Mutating a minibinder against acetylserotonin O-methyltransferase

The starting design is a 64-residue minibinder with three helices, and it has no reliably predicted position on its target, acetylserotonin O-methyltransferase from Amniota. All structures and outcomes here are computed predictions, untested by experiment.

Target sequence, possibly a single domain: MKTGAGHPHAPVLCPPAGCSGALAKECVALYPACRVTVFDIPEVVQMAEKHFSFAGEERISFREGDFFTDPLPHADLYILARVLHDWSDEKCSQLLARIHHACKAGGGVLVIESLLDPDGRGPLTTQLYSLNMLVQTEGRERTAAQYRALLAPAGFPRVHCRRTGGTYDAVLARK

Starting binder: MSKKLKITEEDEKFYLFILEQFGTSDKEEVVELIKDRFEKKNPDPEYTEAFIERFELLYDEINR

The predicted pose of the binder on its target:
């Protein structure tokens, strides 16, 4: 059994909203040995490359593609920042299955989203985000339990949630 | 009572932006649009109900 020591790919970033380069930069700053692939549609990738001085930064690479249809990079960790809230449960399950296939043994997914309270009745800001999702997307905001219900059947049953006290929360799920 | 719902300036601004996207500021019309859109996405009556309840409280507070 390979110990996994020879390939330190950490995150594959699939973030919306032009923050993928900044998140990649933070990852390599916090974890100097990690390598990050920013994987997104051409428009997002091109904007991220333009906004970051990557001269000499060999730990961050960019790869254009559609994460629903194009081959995913193999990685230890996949970070989905403001991704799953755009999509229906069916689409989320499809993406997570593709990620599971590409994900290395012992790896996982980090979901960064704004979580609804367990009863779905707050926080107010997250409910407004969900109302906006009704207008803009196929998706909605979800509770932690609803994210667990997507992640566990997709092969990531070891789920841990952290509320950050800020706008966005974290759901870490491992194989 | 308005004291039951804590509304920030950011929440109010976002609410008004969302109403512009619906194309109506009539309470009952927005509620019907919300129900219609949730029906298409994944009808979870509990979360739809919670959402409408909170929207109606916000609407009433802002349009006092």

Each round mutates the best design so far and is judged against it. Mutations are always in the binder.

In round 1, R54M appears inconsequential for predicted binding. Methionine replaces a positively charged side chain in helix 3 with an uncharged one, but neither version settles on the target, so there are no contacts to compare. The starting design stays.

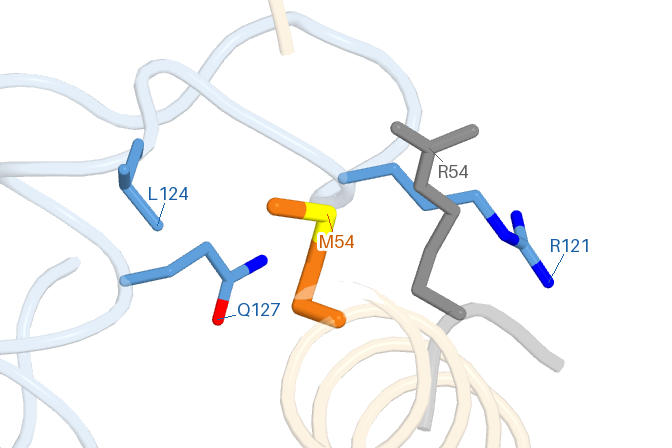
R54M is shown near target R121, L124 and Q127, with the old side chain gray, the new one orange and the target residues blue. Only one of the repeated predictions is pictured each time, with dashes for its possible hydrogen bonds; the discussion ignores those that don't recur across predictions.

In round 2, A50I is likely a large improvement. The binder now takes a defined position, with I50 in helix 3 resting against target loop residues G120 and R121. The larger, branched side chain probably provides a foothold that alanine is too small to offer. A50I is carried forward.

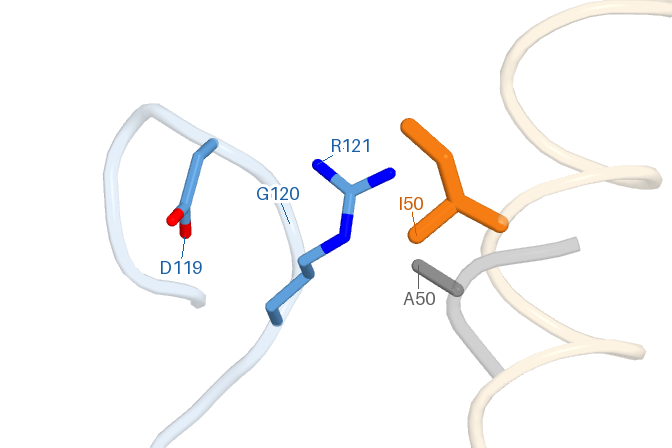
A50I is shown beside target D119, G120 and R121.

In round 3, E53F is predicted to make the design bind far worse. Binder E53, in helix 3, forms a salt bridge with target R121. Phenylalanine cannot pair with that charge, and the binder's placement becomes uncertain again, suggesting that the bridge helps anchor it. E53 stays.

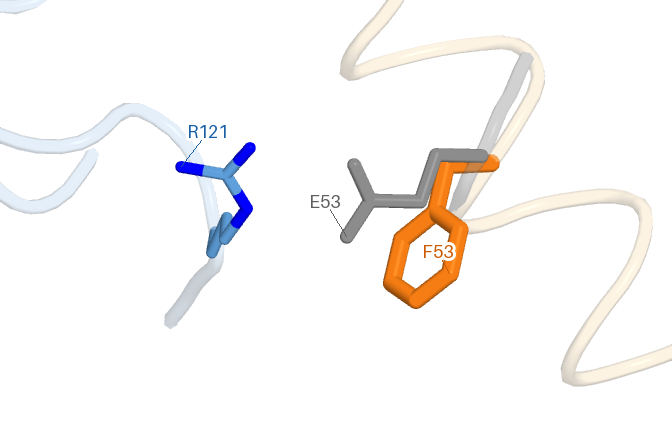
E53F is shown near target R121, with the variant laid onto the earlier design's pose.

In round 4, I7H + F14Y + I18Y is modelled as strongly affinity-reducing. Binder loop position 7 only grazes target L124 either way. In helix 1, Y14 keeps target L128 but loses Y129 and N132, while Y18 retains L131 and N132 and adds a hydrogen bond to the latter. Binder F38 also leaves target R140. The bulkier tyrosines may fit poorly, though no single mutation can be blamed. None is kept.

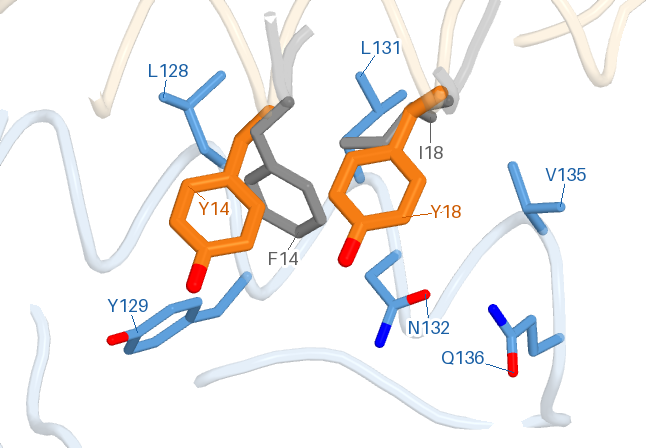
I18Y and F14Y are shown with target L128, Y129, L131 and N132.

In round 5, the thing to know about L58F is that it weakens the predicted interaction. Binder L58, in helix 3, lies against target L124, and phenylalanine reaches both L124 and L128. The contacts do not explain the loss, a reminder that touching more need not mean fitting better. L58 stays.

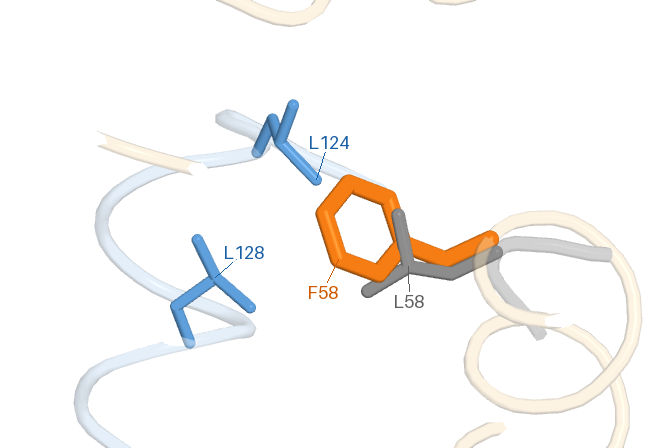
L58F is shown with target L124 and L128.

In round 6, N42G likely leaves the binder much looser than the best design so far. This loop asparagine touches target S88 and hydrogen-bonds to the backbone of D89 and E138, whereas glycine makes no lasting contact. The lost bonds, a floppier loop or both could be responsible. N42 stays.

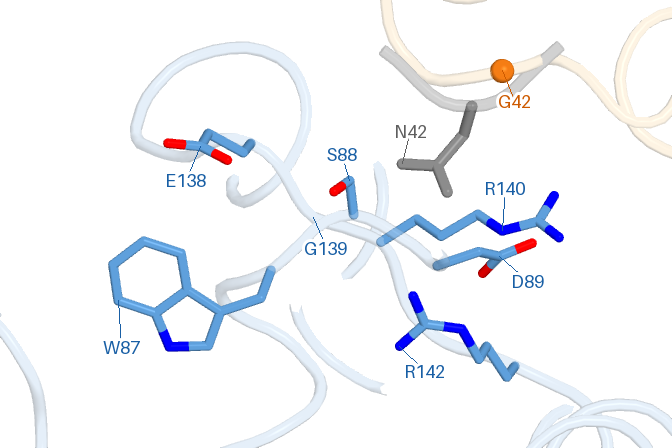
N42G is shown near target S88, D89 and E138.

In round 7, F38W + D44E + I50V appears detrimental to predicted binding. Each residue keeps its target partners: W38 in helix 2 meets L134 and R140, loop residue E44 forms a salt bridge with R140, and V50 meets G120 and R121. Binder K41 gains target L134, while binder N42 loses target S88 and D89. Changes in size may shift the fit, but the cause is unclear. The set is dropped.

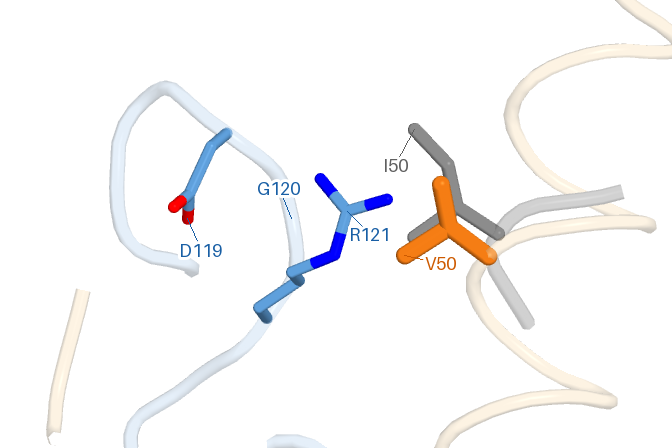
I50V is shown beside target D119, G120 and R121.

In round 8, F14N is likely a major setback. The phenylalanine ring spans target L128, Y129 and N132, but asparagine reaches only L128, which binder Y15 no longer touches. Gains elsewhere, including hydrogen bonds from binder D11 and K41, do not compensate. This stretch of target helix seems to prefer a broad nonpolar partner, and F14 stays.

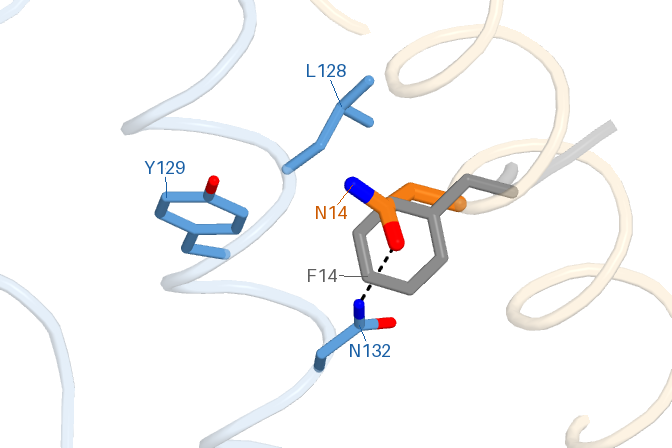
F14N is shown with target L128, Y129 and N132.

In round 9, F17M + Q21N + K41R is expected to make the design bind better. In helix 2, K41 touches only target E138, whereas R41 lies along L134, E138 and G139 and hydrogen-bonds to the backbone of M133, L134, T137, E138 and G139. Arginine's several donors suit the carbonyls typically exposed where a helix ends.

In helix 1, M17 brushes target N132 where F17 has no stable contact, and N21 only skims V135 and Q136 where Q21 rests on V135. Binder F51 gains target L134, but binder N42 loses target S88 and D89, and binder D44 loses its bridge to target R140. R41 is the plausible driver, although it is not tested alone. All three mutations are carried forward.

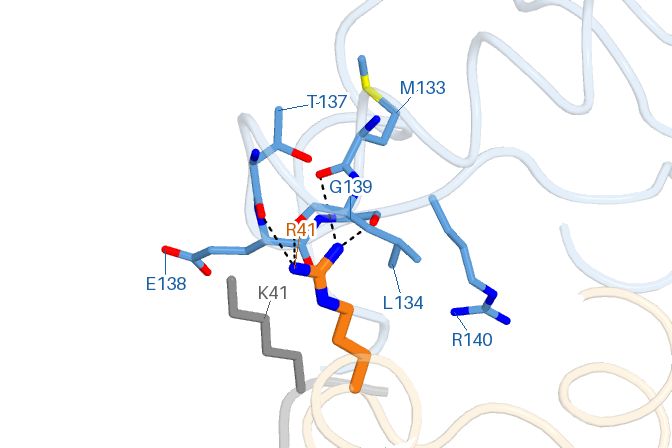
K41R is shown with target M133, L134, T137, E138 and G139.

In round 10, I34S + E53D + L58M is computed to be sharply affinity-reducing. Beforehand, I34 in helix 2 covers target L131 and L134, E53 pairs with target R121, and L58 meets target L124. Afterwards the binder has no dependable placement. Lost hydrophobic bulk and a shorter acid are both reasonable suspects. The set is discarded.

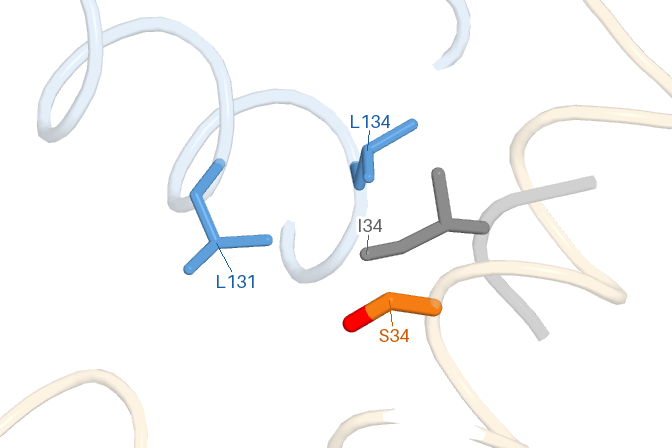
I34S is shown near target L131 and L134.

In round 11, F51Y weakens the modelled interaction. Binder F51, in helix 3, nestles against target S130, L131 and L134. Tyrosine adds a hydrogen bond to S130 but loses L131, and binder R41 loses its bond to target M133. Accommodating the hydroxyl may pull the ring off its hydrophobic seat. F51 stays.

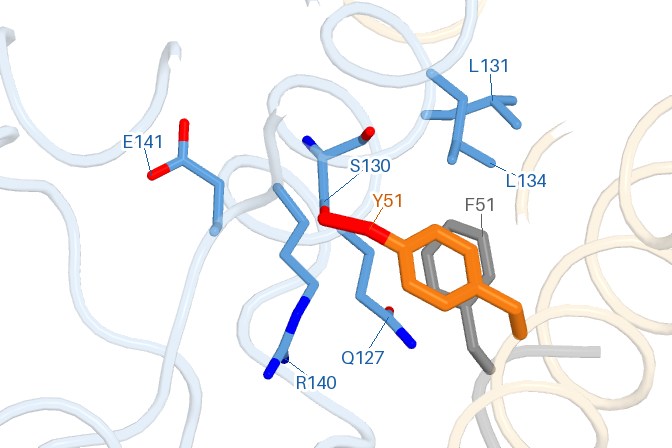
F51Y is shown with target S130, L131 and L134.

In round 12, F14Q likely gives a looser binder. Glutamine keeps target L128 and Y129 and trades packing against N132 for hydrogen bonds. Binder E10, D11 and I18 gain hydrogen bonds too, but binder Y15, F22 and F38 lose target L128, L131 and R140, respectively. As with asparagine, polar gains seem not to repay lost packing. F14 stays.

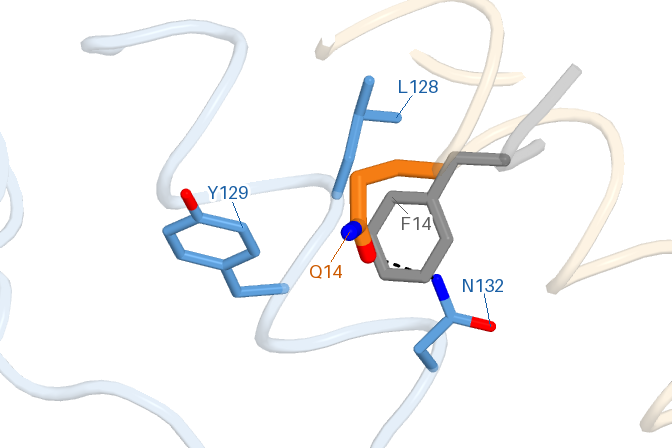
F14Q is shown with target L128, Y129 and N132.

In round 13, Y15L + R41Q + F51M appears highly detrimental to predicted binding. Position 15 in helix 1 gives up target L128 for a glancing contact with L131, and M51 keeps target S130 and L131 but loses L134. Q41 touches only target E138, with none of arginine's backbone bonds. Losing that network probably matters, but its cost cannot be separated from that of removing the rings. None is kept.

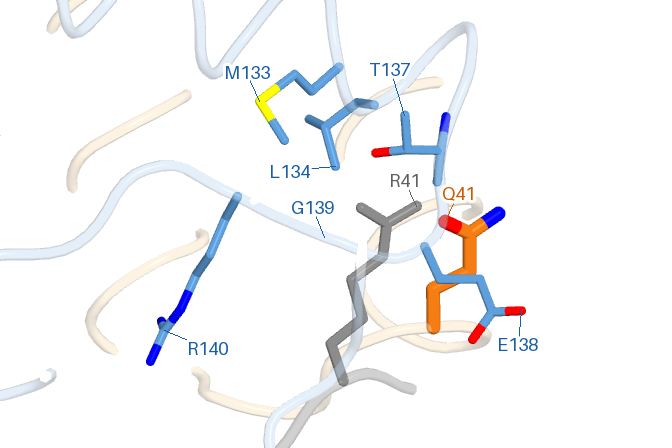
R41Q is shown with target M133, L134, T137, E138 and G139.

In round 14, R54K is likely a setback. Both side chains hydrogen-bond to the backbone of target R121 and touch Q127, but lysine leans on L124 instead of R121. Binder F51 loses target L134, though binder D11, F22 and Y47 gain contacts. Arginine's shape may matter beyond its charge, something R54M could hardly reveal in a binder with no settled position. R54 stays.

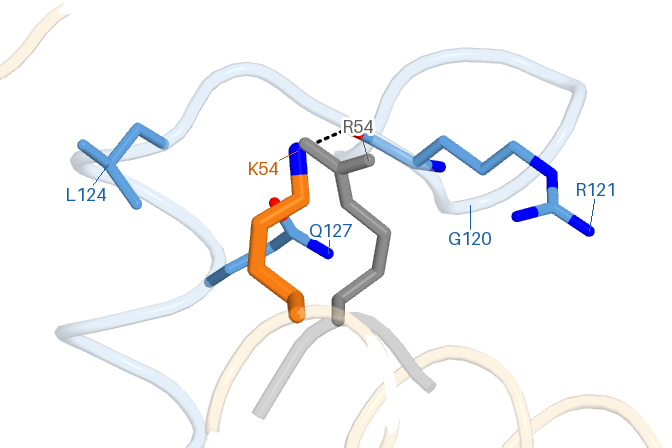
R54K is shown near target R121, L124 and Q127.

In round 15, F14Y + F51Y + R54L is predicted to make the design bind much worse. Y14 keeps its partners and hydrogen-bonds to target N132. Y51 bonds to target S130 but loses L131 and L134, and L54 keeps target Q127 but releases R121. Binder Y15, F22 and F38 lose packing too. Again, new hydrogen bonds seem a poor trade, and the set is dropped.

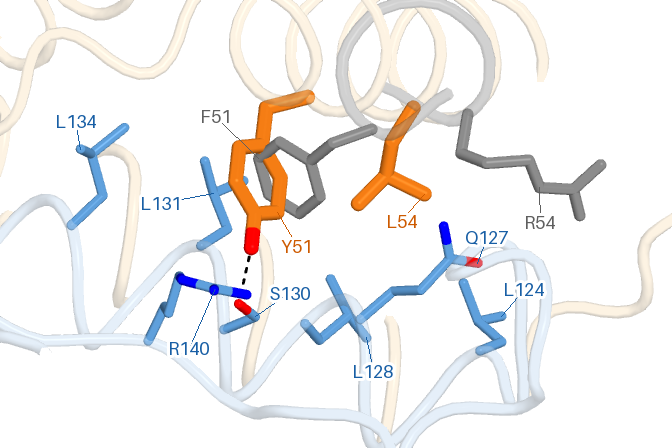
F51Y and R54L are shown with target Q127, S130, L131 and L134.

In round 16, Y47E is modelled as affinity-enhancing. The tyrosine in helix 3 lies against target L116 and R140, whereas glutamate forms a salt bridge with R140 and a hydrogen bond to Q146. Binder D44 also bonds to target Q146, while binder R41 loses its bond to target L134. An acid probably suits this spot because R140 has lacked a salt bridge to the binder since round 9. Y47E is carried forward.

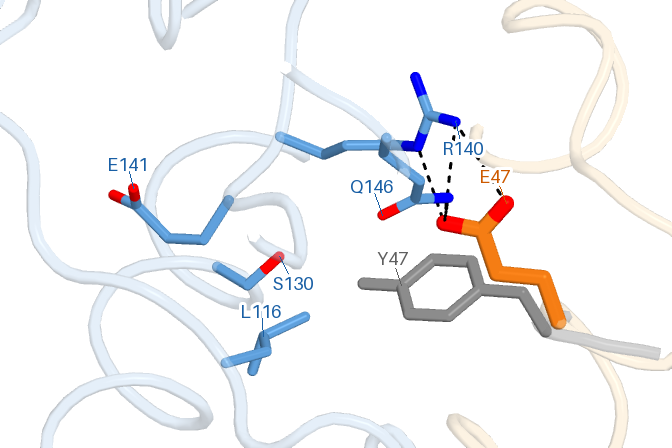
Y47E is shown with target L116, R140 and Q146.

In round 17, F22M + I50R + F51W greatly weakens the predicted interaction. M22 in helix 1 keeps target L131 and V135. R50 bonds to the backbone of target D119 but puts a positive charge beside R121. W51 exchanges target L134 for Q127, and binder I34 also loses L134. Repulsion and an oversized ring could each contribute. None is kept.

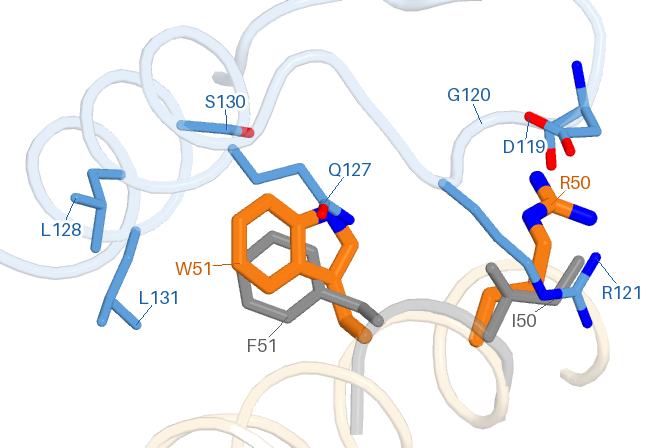
F51W and I50R are shown with target D119, R121, Q127, S130 and L131.

The best design overall comes from round 16 and carries F17M + Q21N + K41R + Y47E + A50I. It is predicted to bind far better than the start, with a confidently modelled interface.

Final binder: MSKKLKITEEDEKFYLMILENFGTSDKEEVVELIKDRFEKRNPDPEETEIFIERFELLYDEINR

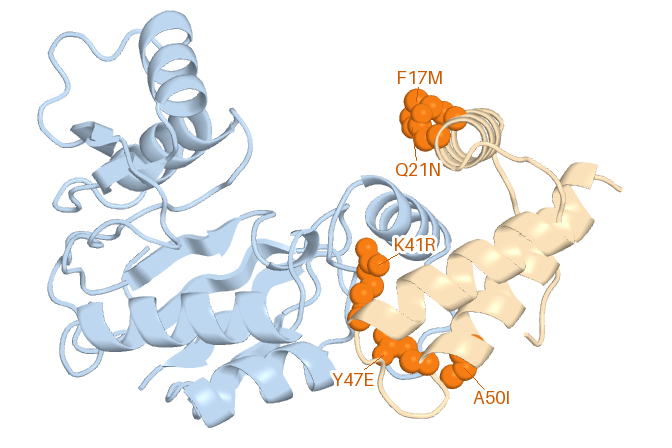
The final complex is shown with the target pale blue, the binder pale orange and the side chains that differ from the start as orange spheres.

The predictions favor a binder that covers the target helix from L124 to V135 with well-fitted, largely nonpolar side chains. Binder F14, Y15 and I18 surround target L128; binder F22, I34, F38, F51 and F55 share target L131 and L134; and binder L58 meets target L124. Phenylalanine fares best among the residues tried at positions 14 and 51, and leucine at 58.

On either side, the predictions favor anchors matched to the target's loops. Target R121 is met by a branched hydrophobe at binder position 50, glutamate at 53 and arginine at 54. At the other end, arginine at binder position 41 bonds to the target backbone, and glutamate at 47 engages target R140 and Q146.

The predictions argue against trading hydrophobic packing for extra hydrogen bonds, placing glycine at binder position 42, or removing the acid at 53. Less certainly, since these mutations come only in combinations, they also disfavor serine at 34, glutamine at 41 and a positive charge at 50.